Fitting an antibody Fv to the acidic face of a HicB antitoxin

This site asks a binder to satisfy charge and hydrophobicity side by side. A helix presents the carboxylates of E50, E54, D58 and E61 among the nonpolar M51, V55 and M59, while the strands and loops nearby set D20, D21 and E23 against V25, W36 and L37. Covering the nonpolar groups risks stripping water from the acids, which then need other partners.

The target is a bacterial HicB family antitoxin from a toxin-antitoxin system: MSEFRPEISHYTYRVTWSADDQEFVATCAEFPSLSWLATSQIEALQGLQEMLREVIADMAEQELAIHAAEEGMSLNQYVLRKLSAA

The starting Fv is: VH: EVQLVESGGALVQPGRSLRLSCAASGFSFSLYRMHWVRQAPGKGLEWVSGIYGSVNRTGYADSVKGRFTISRDNAKNSLYLQVNSLRAEDTALYYCVKSKFLLDPYNNPRPTFLYWGQGTLVTVSS VL: DIVMTQFPLSLPVTPGEPASISCRSSQSLQKKHRPNSLDWYLQKPGQSPQLLIYLISNRFSGVPDRFSGSGSGTDFTLKISRVEAEDVGVYYCMQYNRRPTFGQGTRLEIK

Structure prediction before any mutation:
Amino acid sequence: MSEFRPEISHYTYRVTWSADDQEFVATCAEFPSLSWLATSQIEALQGLQEMLREVIADMAEQELAIHAAEEGMSLNQYVLRKLSAA
Amino acid sequence: EVQLVESGGALVQPGRSLRLSCAASGFSFSLYRMHWVRQAPGKGLEWVSGIYGSVNRTGYADSVKGRFTISRDNAKNSLYLQVNSLRAEDTALYYCVKSKFLLDPYNNPRPTFLYWGQGTLVTVSS
Amino acid sequence: DIVMTQFPLSLPVTPGEPASISCRSSQSLQKKHRPNSLDWYLQKPGQSPQLLIYLISNRFSGVPDRFSGSGSGTDFTLKISRVEAEDVGVYYCMQYNRRPTFGQGTRLEIK
């Protein structure tokens, strides 16, 4: 039940231009279905990291500790699995 | 339980300044983006400003850009809005807002304005 | 900024009848690589706004199933299948694809 803070700064990120969306799209290998769009590369990357930090923290604080214990895995593993749509 | 309590609203003359405060509790304040939303008497909601994942990432509505400054003190669990060069059209109830990412059925998170304070009233009048 | 336009601005309804509120954005909220961020809020008299619908069509916990949301692109709709007295208040759409912006509000009243 101690702190849970995955090091999202260590994730593998990609920022590409989307002609369809007319914006840059940031993605990461760890959660390939998640993205953040922005008008600059830096803002897209920062937005994705901020979203991941908040979503992971929110899940860790509220509900996923109970579900992880029932499935026999660490909270960090459980949160990463739930965020990975693949 | 998330609680947001605003303060610092007052009756002031045009051209003056105020500092609005929001005391936050019930969550790990430093991890979350925070917002100010205002509502003029009898009017609709207007997003004013947000401070995102770090203190150096901020946003402002065009109507307040250059006059208002959002800030936070994570050690005090407090959000601030410095409102300068106040005009009559800035008269409003100012809400402190915490967003929360909610998931759609495909686990796609997007921020929503789930938690609102009671508001603090700023009246700008001669 | 994306301008959100609601209509009607005033909506008197007879209890038990359906109601429909429209919201239009100044640019498409449809994106290939992210969910459309269009939410609906209700502000009951004397209260802070409360979330009803998020991401176009998802009801927030505790919201009755008589509320539904739909739409795409620039055009979005909130429907109430049978209006009840407790539904009185001002309804706002909001987008969060960019800096958050709200519609002007639709005041629903019992006539």
């Amino acid at each position: 039940m101690s702190e849970f803070r995955p090091e999202i700064s260590h994730y593998t990120y990609r920022v590409t231009w989307s002609a369809d969306d007319q914006e840059f799209v940031a993605t990461c290998a760890e959660f390939p279905s998640l993205s953040w769009l922005a008008t600059s590369q830096i803002e897209a990357l920062q937005g994705l990291q901020e979203m991941l930090r908040e979503v992971i923290a929110d899940m860790a604080e509220q509900e996923l500790a109970i579900h992880a214990a029932e499935e026999g895995m660490s909270l960090n593993q459980y949160v990463l699995r739930k965020l990975s749509a693949a | 339980e998330v609680q947001l309590v605003e303060s610092g609203g007052a009756l002031v003359q045009p051209g003056r300044s105020l500092r609005l405060s929001c005391a936050a509790s019930g969550f790990s304040f430093s991890l979350y983006r925070m917002h100010w939303v205002r509502q003029a008497p009898g009017k609709g909601l207007e997003w004013v400003s947000g401070i995102y994942g770090s203190v150096n990432r901020t946003g402002y509505a065009d109507s307040v850009k250059g006059r208002f400054t959002i800030s936070r003190d994570n050690a005090k669990n407090s959000l601030y809005l410095q409102v300068n060069s106040l005009r009559a059209e800035d008269t409003a109830l100012y809400y402190c807002v915490k967003s929360k990412f909610l998931l759609d059925p495909y686990n796609n998170p997007r921020p929503t304005f789930l938690y609102w304070g009671q508001g603090t009233l700023v009246t700008v009048s001669s | 900024d994306i301008v959100m336009t609601q209509f009607p601005l005033s909506l008197p309804v007879t209890p038990g009848e359906p109601a429909s509120i429209s919201c239009r954005s100044s640019q498409s909220l449809q994106k290939k690589h992210r969910p459309n961020s269009l939410d609906w809020y209700l502000q009951k008299p004397g209260q802070s706004p409360q979330l009803l619908i998020y991401l176009i069509s998802n009801r927030f916990s505790g919201v009755p199933d008589r509320f539904s949301g739909s739409g795409s692109g620039t055009d979005f709709t909130l429907k109430i299948s049978r209006v009840e007295a407790e539904d009185v208040g001002v309804y706002y759409c909001m987008q969060y694809n960019r800096r958050p912006t709200f519609g002007q509000g639709t005041r629903l009243e019992i006539k």

All structures and binding effects here are computational predictions, with no experimental measurement behind them. H: and L: mark the binder's heavy and light chains, and unprefixed residues belong to the target. Numbering is sequential along each chain, without an antibody numbering scheme. Each mutant is built on and compared with the baseline, the best design so far.

If H:S28Y+H:S54N+H:F101R were made, binding to the target would probably be compromised. In the starting design, H:S28 in CDR-H1 hydrogen-bonds to E61, H:S54 in CDR-H2 grazes E50, and H:F101 in CDR-H3 lies against M51, E54 and V55. The mutant yields no reliable pose, so its contacts cannot be read. Putting a charge against methionine and valine is a plausible cost, but the three changes cannot be separated.

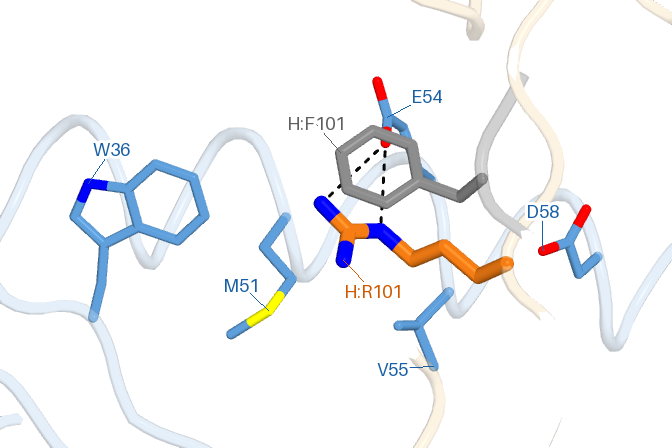
H:F101R near W36, M51, E54, V55 and D58, with the old side chain in gray, the new one in orange and target residues in blue. Only one of the repeated predictions is pictured each time, with dashes for its possible hydrogen bonds; some don't hold up in repeat predictions, and the text doesn't count them.

The H:Y32F form of the binder is predicted to grip the target about as tightly as the baseline. This CDR-H1 tyrosine rests on E54 and D58 and hydrogen-bonds to both the side chain and backbone of D58. Phenylalanine gives up those bonds, keeps the packing and adds A57. Elsewhere, H:L31 settles on A57 and H:L103 leaves M59. The ring seems to matter more than its hydroxyl.

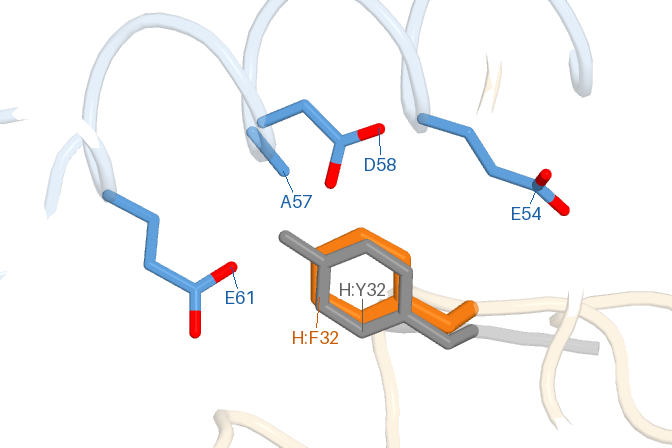
H:Y32F with target residues E54, A57, D58 and E61.

Following H:G53Y, the target is expected to be bound about as well as by the baseline. The CDR-H2 glycine only brushes E50, whereas tyrosine reaches R53, packing against it and forming a hydrogen bond. H:L31 gains A57 and H:P111 gains W36, while H:L103 loses M59. There is evidently room for a ring here, but filling it brings no net benefit.

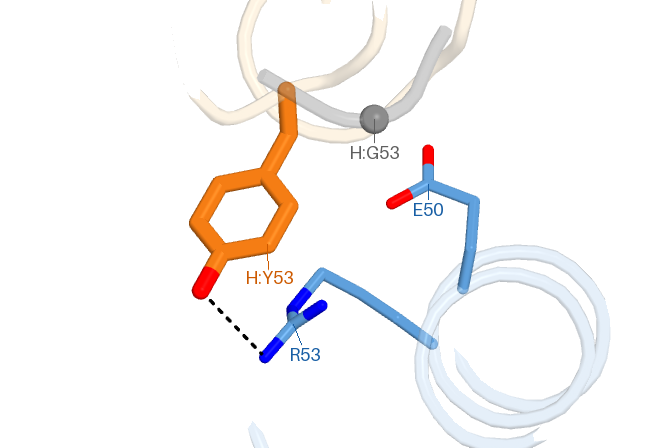
H:G53Y with target residues E50 and R53.

Judged against the baseline, H:L31W+H:F101H+L:K32N confers no appreciable change in predicted binding. Tryptophan turns a glancing CDR-H1 contact into packing on F4 and A57. H:H101 keeps E54 and V55, loses M51 and hydrogen-bonds to D58, and H:N108 finds S33. In CDR-L1, asparagine abandons the lysine's salt bridge to D20 and backbone bond to D21. Gains and losses may be cancelling.

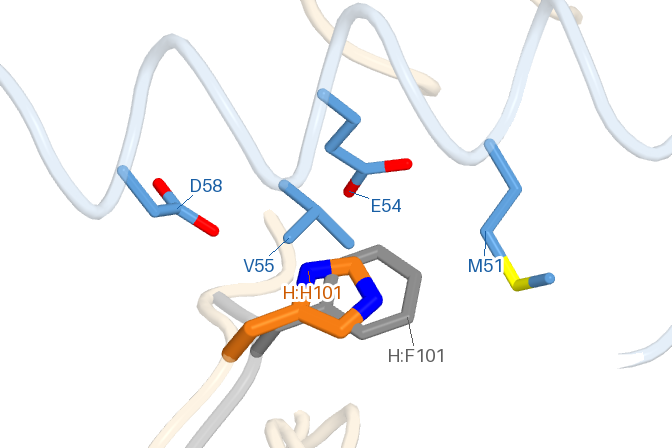
H:F101H with M51, E54, V55 and D58, the old binder laid onto the new pose.

For H:L31F+H:R33Y+H:Y52R versus the baseline, the prediction is equivalent binding. H:F31 packs on A57. Tyrosine at H:33 in CDR-H1 retains the backbone hydrogen bond to E54 but loses the arginine's salt bridge and packing. H:R52 in CDR-H2 keeps the contact with E50 and adds W36. H:N108 again bonds to S33, and H:L103 leaves M59. The E54 salt bridge appears dispensable in this combination, perhaps because a new arginine sits among the acids.

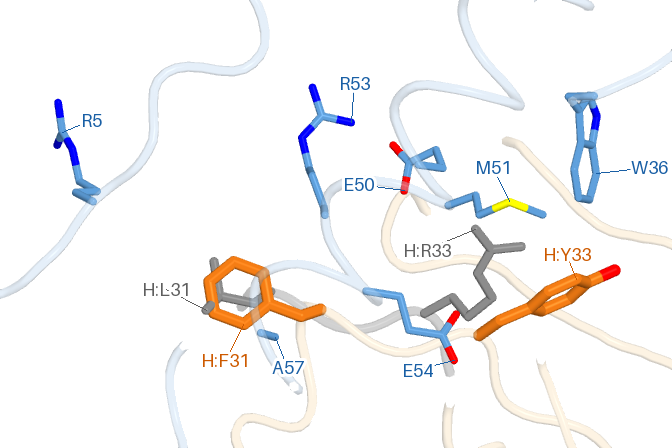
H:R33Y and H:L31F with target residues R5, W36, E50, M51, R53, E54 and A57.

The interaction made by the H:R33N+H:R110Q+L:K32R variant is predicted to lose a great deal of strength against the baseline. Previously H:R33 pairs with E54, H:R110 in CDR-H3 skims W36, and L:K32 pairs with D20. Now no dependable pose emerges. Removing two positive charges opposite an acidic surface is a reasonable suspect, although no single change can be blamed.

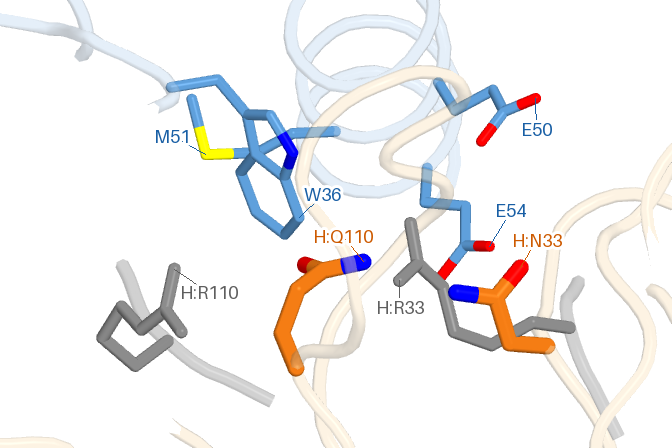
H:R33N and H:R110Q with W36, E50, M51 and E54, the variant laid onto the earlier design's pose.

If H:L103W+H:N108L+L:H33L were made, binding would probably be untouched. In CDR-H3, H:W103 gives up the leucine's contact with M59 and only grazes K82, while H:L108 trades a faint touch on S33 for packing on L34. In CDR-L1, L:L33 keeps V25 and the backbone bond to D21, but loses the histidine's side-chain bond to D21 and backbone bond to S35. H:L31 gains A57. Added nonpolar contact may offset the lost polar bonds.

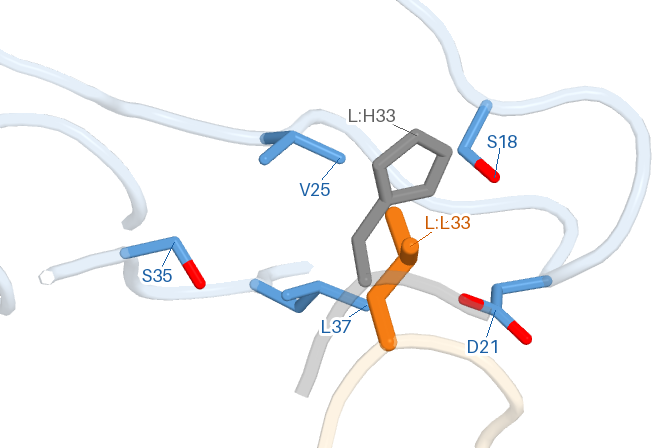
L:H33L with target residues S18, D21, V25, S35 and L37.

The H:F101I form holds the target about as tightly as the baseline in the model. Isoleucine still covers E54 and V55, loses M51 and makes a backbone hydrogen bond to D58. Once more H:L31 gains A57 and H:L103 loses M59. Together with the histidine mutant, this suggests that the position accepts varied side chains that can cover E54 and V55.

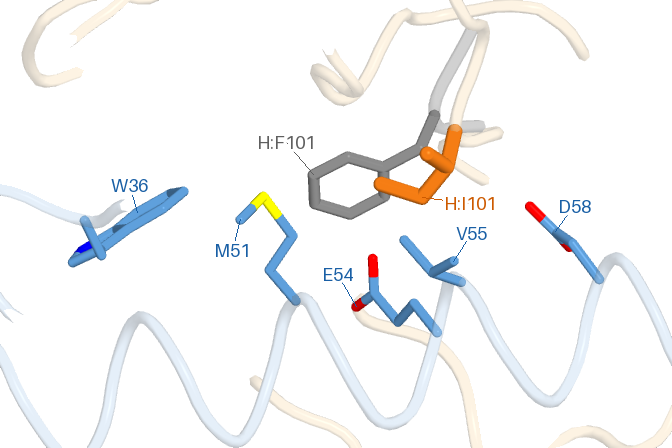
H:F101I with target residues W36, M51, E54, V55 and D58.

Following H:G53W, predicted binding stays level with the baseline. The indole packs on E50 and R53, where glycine offers almost nothing, and the pose shifts. H:L31 gains A57, H:P111 gains W36 and L:H33 bonds to S18, while H:L103 loses M59. As with tyrosine, covering these flexible, charged side chains seems to earn little.

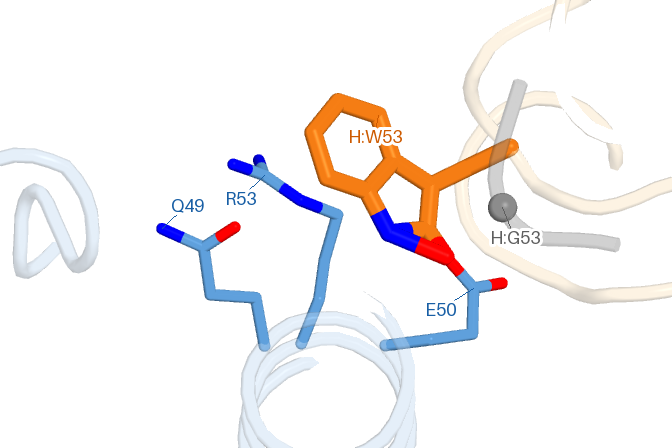
H:G53W with target residues Q49, E50 and R53.

Judged against the baseline, H:S28R+H:Y52P+H:R57S leaves computed binding essentially unchanged. H:R28 merely grazes E61 in place of the serine's hydrogen bond, and proline keeps the contact with E50. H:S57 in CDR-H2 drops the arginine's light touches on E43, Q46, G47 and E50. H:R33 also loses its packing and salt bridge with E54, and H:L103 loses M59. The contacts do not explain why these losses cost so little.

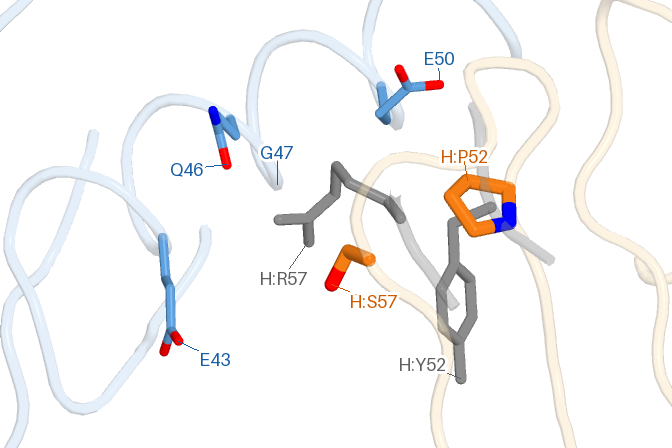
H:R57S and H:Y52P with target residues E43, Q46, G47 and E50.

For H:K100Y versus the baseline, the prediction is weaker binding. The lysine in CDR-H3 forms a salt bridge with D58, and with tyrosine the complex has no trustworthy pose. This change stands alone, so the penalty belongs to it. The cause may be lost positive charge, a ring that the loop accommodates poorly, or both.

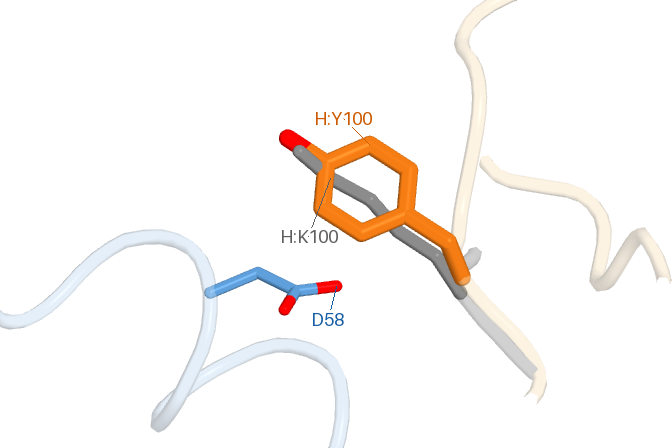
H:K100Y with target residue D58.

The interaction made by the H:L103Y variant is predicted to gain strength over the baseline. Leucine packs on M59, yet tyrosine makes no lasting target contact. Instead the pose shifts: H:F101 and H:P111 both come onto W36, and H:F101 releases V55. The benefit therefore looks indirect, perhaps through the way CDR-H3 sits. H:P111 also reaches W36 in the neutral H:G53 mutants, so that contact alone is an unlikely explanation. H:L103Y is carried forward into the new baseline.

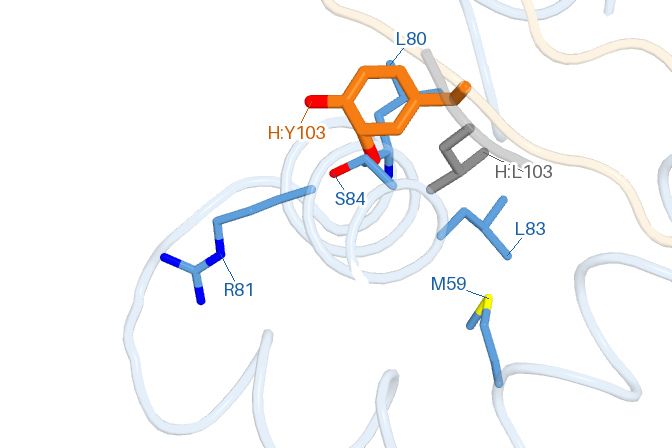
H:L103Y with target residues M59, L80, R81, L83 and S84.

If H:S54G+H:Y103T+L:Y54R were made, binding would probably suffer. Glycine removes the serine's slight contact with E50 and R53. Neither H:103 nor the framework position L:54 touches the target steadily, before or after. The contacts leave the decline unexplained; altered loop shape or support is possible, and could come from any of the three changes.

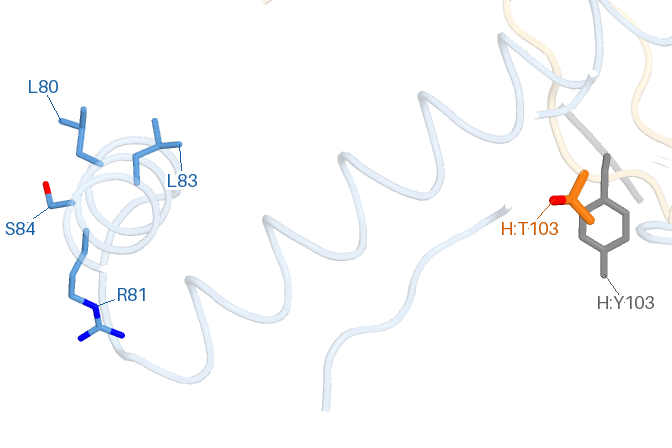
H:Y103T with target residues L80, R81, L83 and S84.

The H:Y52F form is predicted to grip the target less tightly than the baseline. Phenylalanine keeps E50 and adds W36. H:S28 regains its bond to E61, H:K100 its salt bridge to D58 and H:F101 its contact with V55. However, H:Y32 comes off E54, and H:R57 loses the hydrogen bond and packing it has with Q46 in this baseline. The hydroxyl may help seat CDR-H2 in the shifted pose, although arginine and proline are tolerated here in earlier combinations.

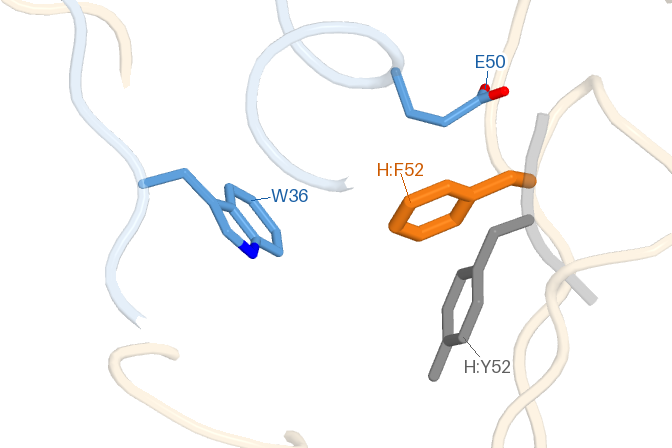
H:Y52F with target residues W36 and E50.

Following H:Y32F+H:R33T+H:G53T, the target is expected to be bound worse than by the baseline. H:F32 keeps A57 and D58 but loses E54 and the hydrogen bonds to D58. H:T33 keeps the backbone bond to E54 and replaces the salt bridge and packing with a side-chain hydrogen bond. H:T53 adds bonds to E50 and R53 beyond the glycine's backbone bond to E50. H:K100 regains D58, and H:P111 loses W36. Thinner coverage of E54 may outweigh the new polar contacts, though no change is isolated.

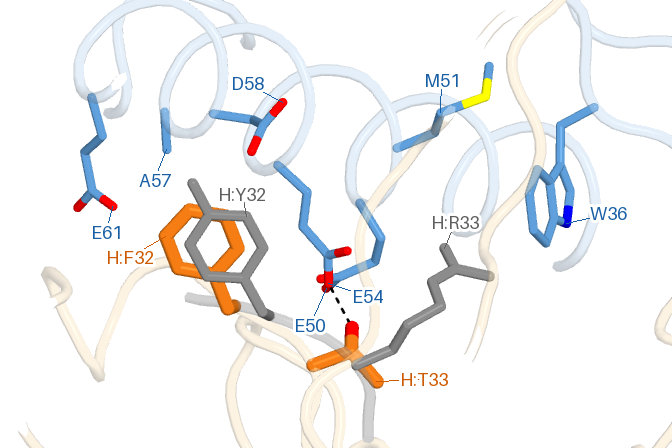
H:Y32F and H:R33T with target residues W36, E50, M51, E54, A57, D58 and E61.

Judged against the baseline, H:G26S makes no real difference to predicted binding. This CDR-H1 position stays clear of the target with either residue. Further away, H:N108 gains a hydrogen bond to the S35 backbone and L:H33 loses one to D21, an apparently even exchange.

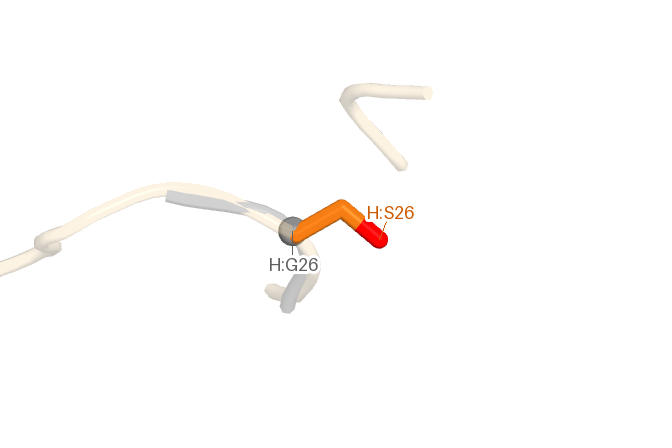
H:G26S, with no target residue close enough to be drawn.

For H:Y32F+H:N108R+H:P109A versus the baseline, the prediction is stronger binding. H:F32 loses the bonds to D58 but stays packed on E54, A57 and D58. In CDR-H3, H:R108 gives up a hydrogen bond to S35 and just brushes S33, while H:A109 reduces the proline's packing on L34 to light contact with L34 and M51. The gains lie elsewhere: H:S28 bonds to E61, H:F101 recovers V55 and the H:N107 backbone bonds to S33, although H:R57 no longer packs on Q46. Extra positive charge or a more adaptable loop could be responsible. H:Y32F alone is neutral on the starting design, and the credit here cannot be divided. All three changes are kept.

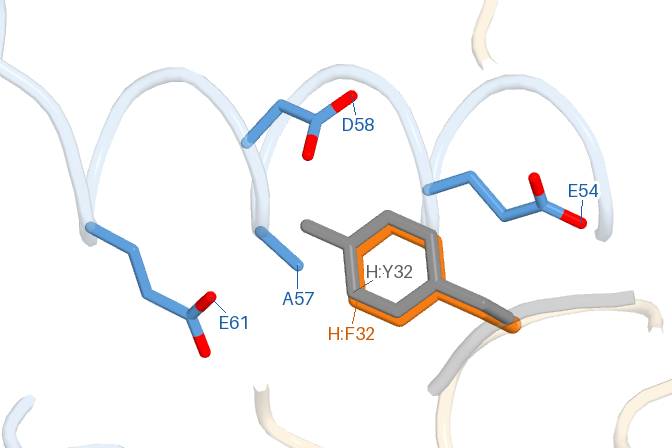
H:Y32F with target residues E54, A57, D58 and E61.

The best design overall carries H:Y32F+H:L103Y+H:N108R+H:P109A. It is predicted to bind far better than the start, with moderate confidence in the modelled interface.

Its sequence is: VH: EVQLVESGGALVQPGRSLRLSCAASGFSFSLFRMHWVRQAPGKGLEWVSGIYGSVNRTGYADSVKGRFTISRDNAKNSLYLQVNSLRAEDTALYYCVKSKFLYDPYNRARPTFLYWGQGTLVTVSS VL: DIVMTQFPLSLPVTPGEPASISCRSSQSLQKKHRPNSLDWYLQKPGQSPQLLIYLISNRFSGVPDRFSGSGSGTDFTLKISRVEAEDVGVYYCMQYNRRPTFGQGTRLEIK

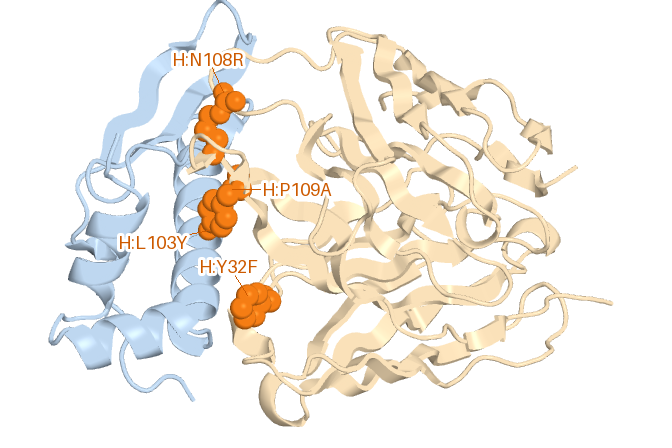
The whole final complex, with the target in pale blue, the binder in pale orange and side chains that differ from the start as orange spheres.

For this target, the predictions favor nonpolar cover for the helix, surrounded by positive and hydrogen-bonding groups. A ring at H:32 lies across E54, A57 and D58 and needs no hydroxyl, with H:L31 beside it on A57. H:F101 spans W36, M51, E54 and V55, though isoleucine serves on the starting design. H:R33 meets E54, H:Y52 and H:R57 meet E50, H:S28 bonds to E61, and H:R110 rests on W36. CDR-L1 covers the other acidic patch, with L:K31 paired to E23, L:K32 to D20, L:H33 bonded to S18, D21 and S35, and L:R34 on L37. In CDR-H3, the models favor tyrosine at H:103 and, in combination with H:F32, arginine at H:108 and alanine at H:109, although none of these CDR-H3 residues makes a firm target contact.

The predictions argue against tyrosine at H:100, even though the lysine's salt bridge is absent from the final model, and against phenylalanine at H:52 in the shifted pose. More tentatively, because the evidence comes from combined changes, they disfavor arginine at H:101 and short polar residues at H:33. Large rings at H:53 add contacts without improving predicted binding, so a change is best judged by how the whole interface settles around it.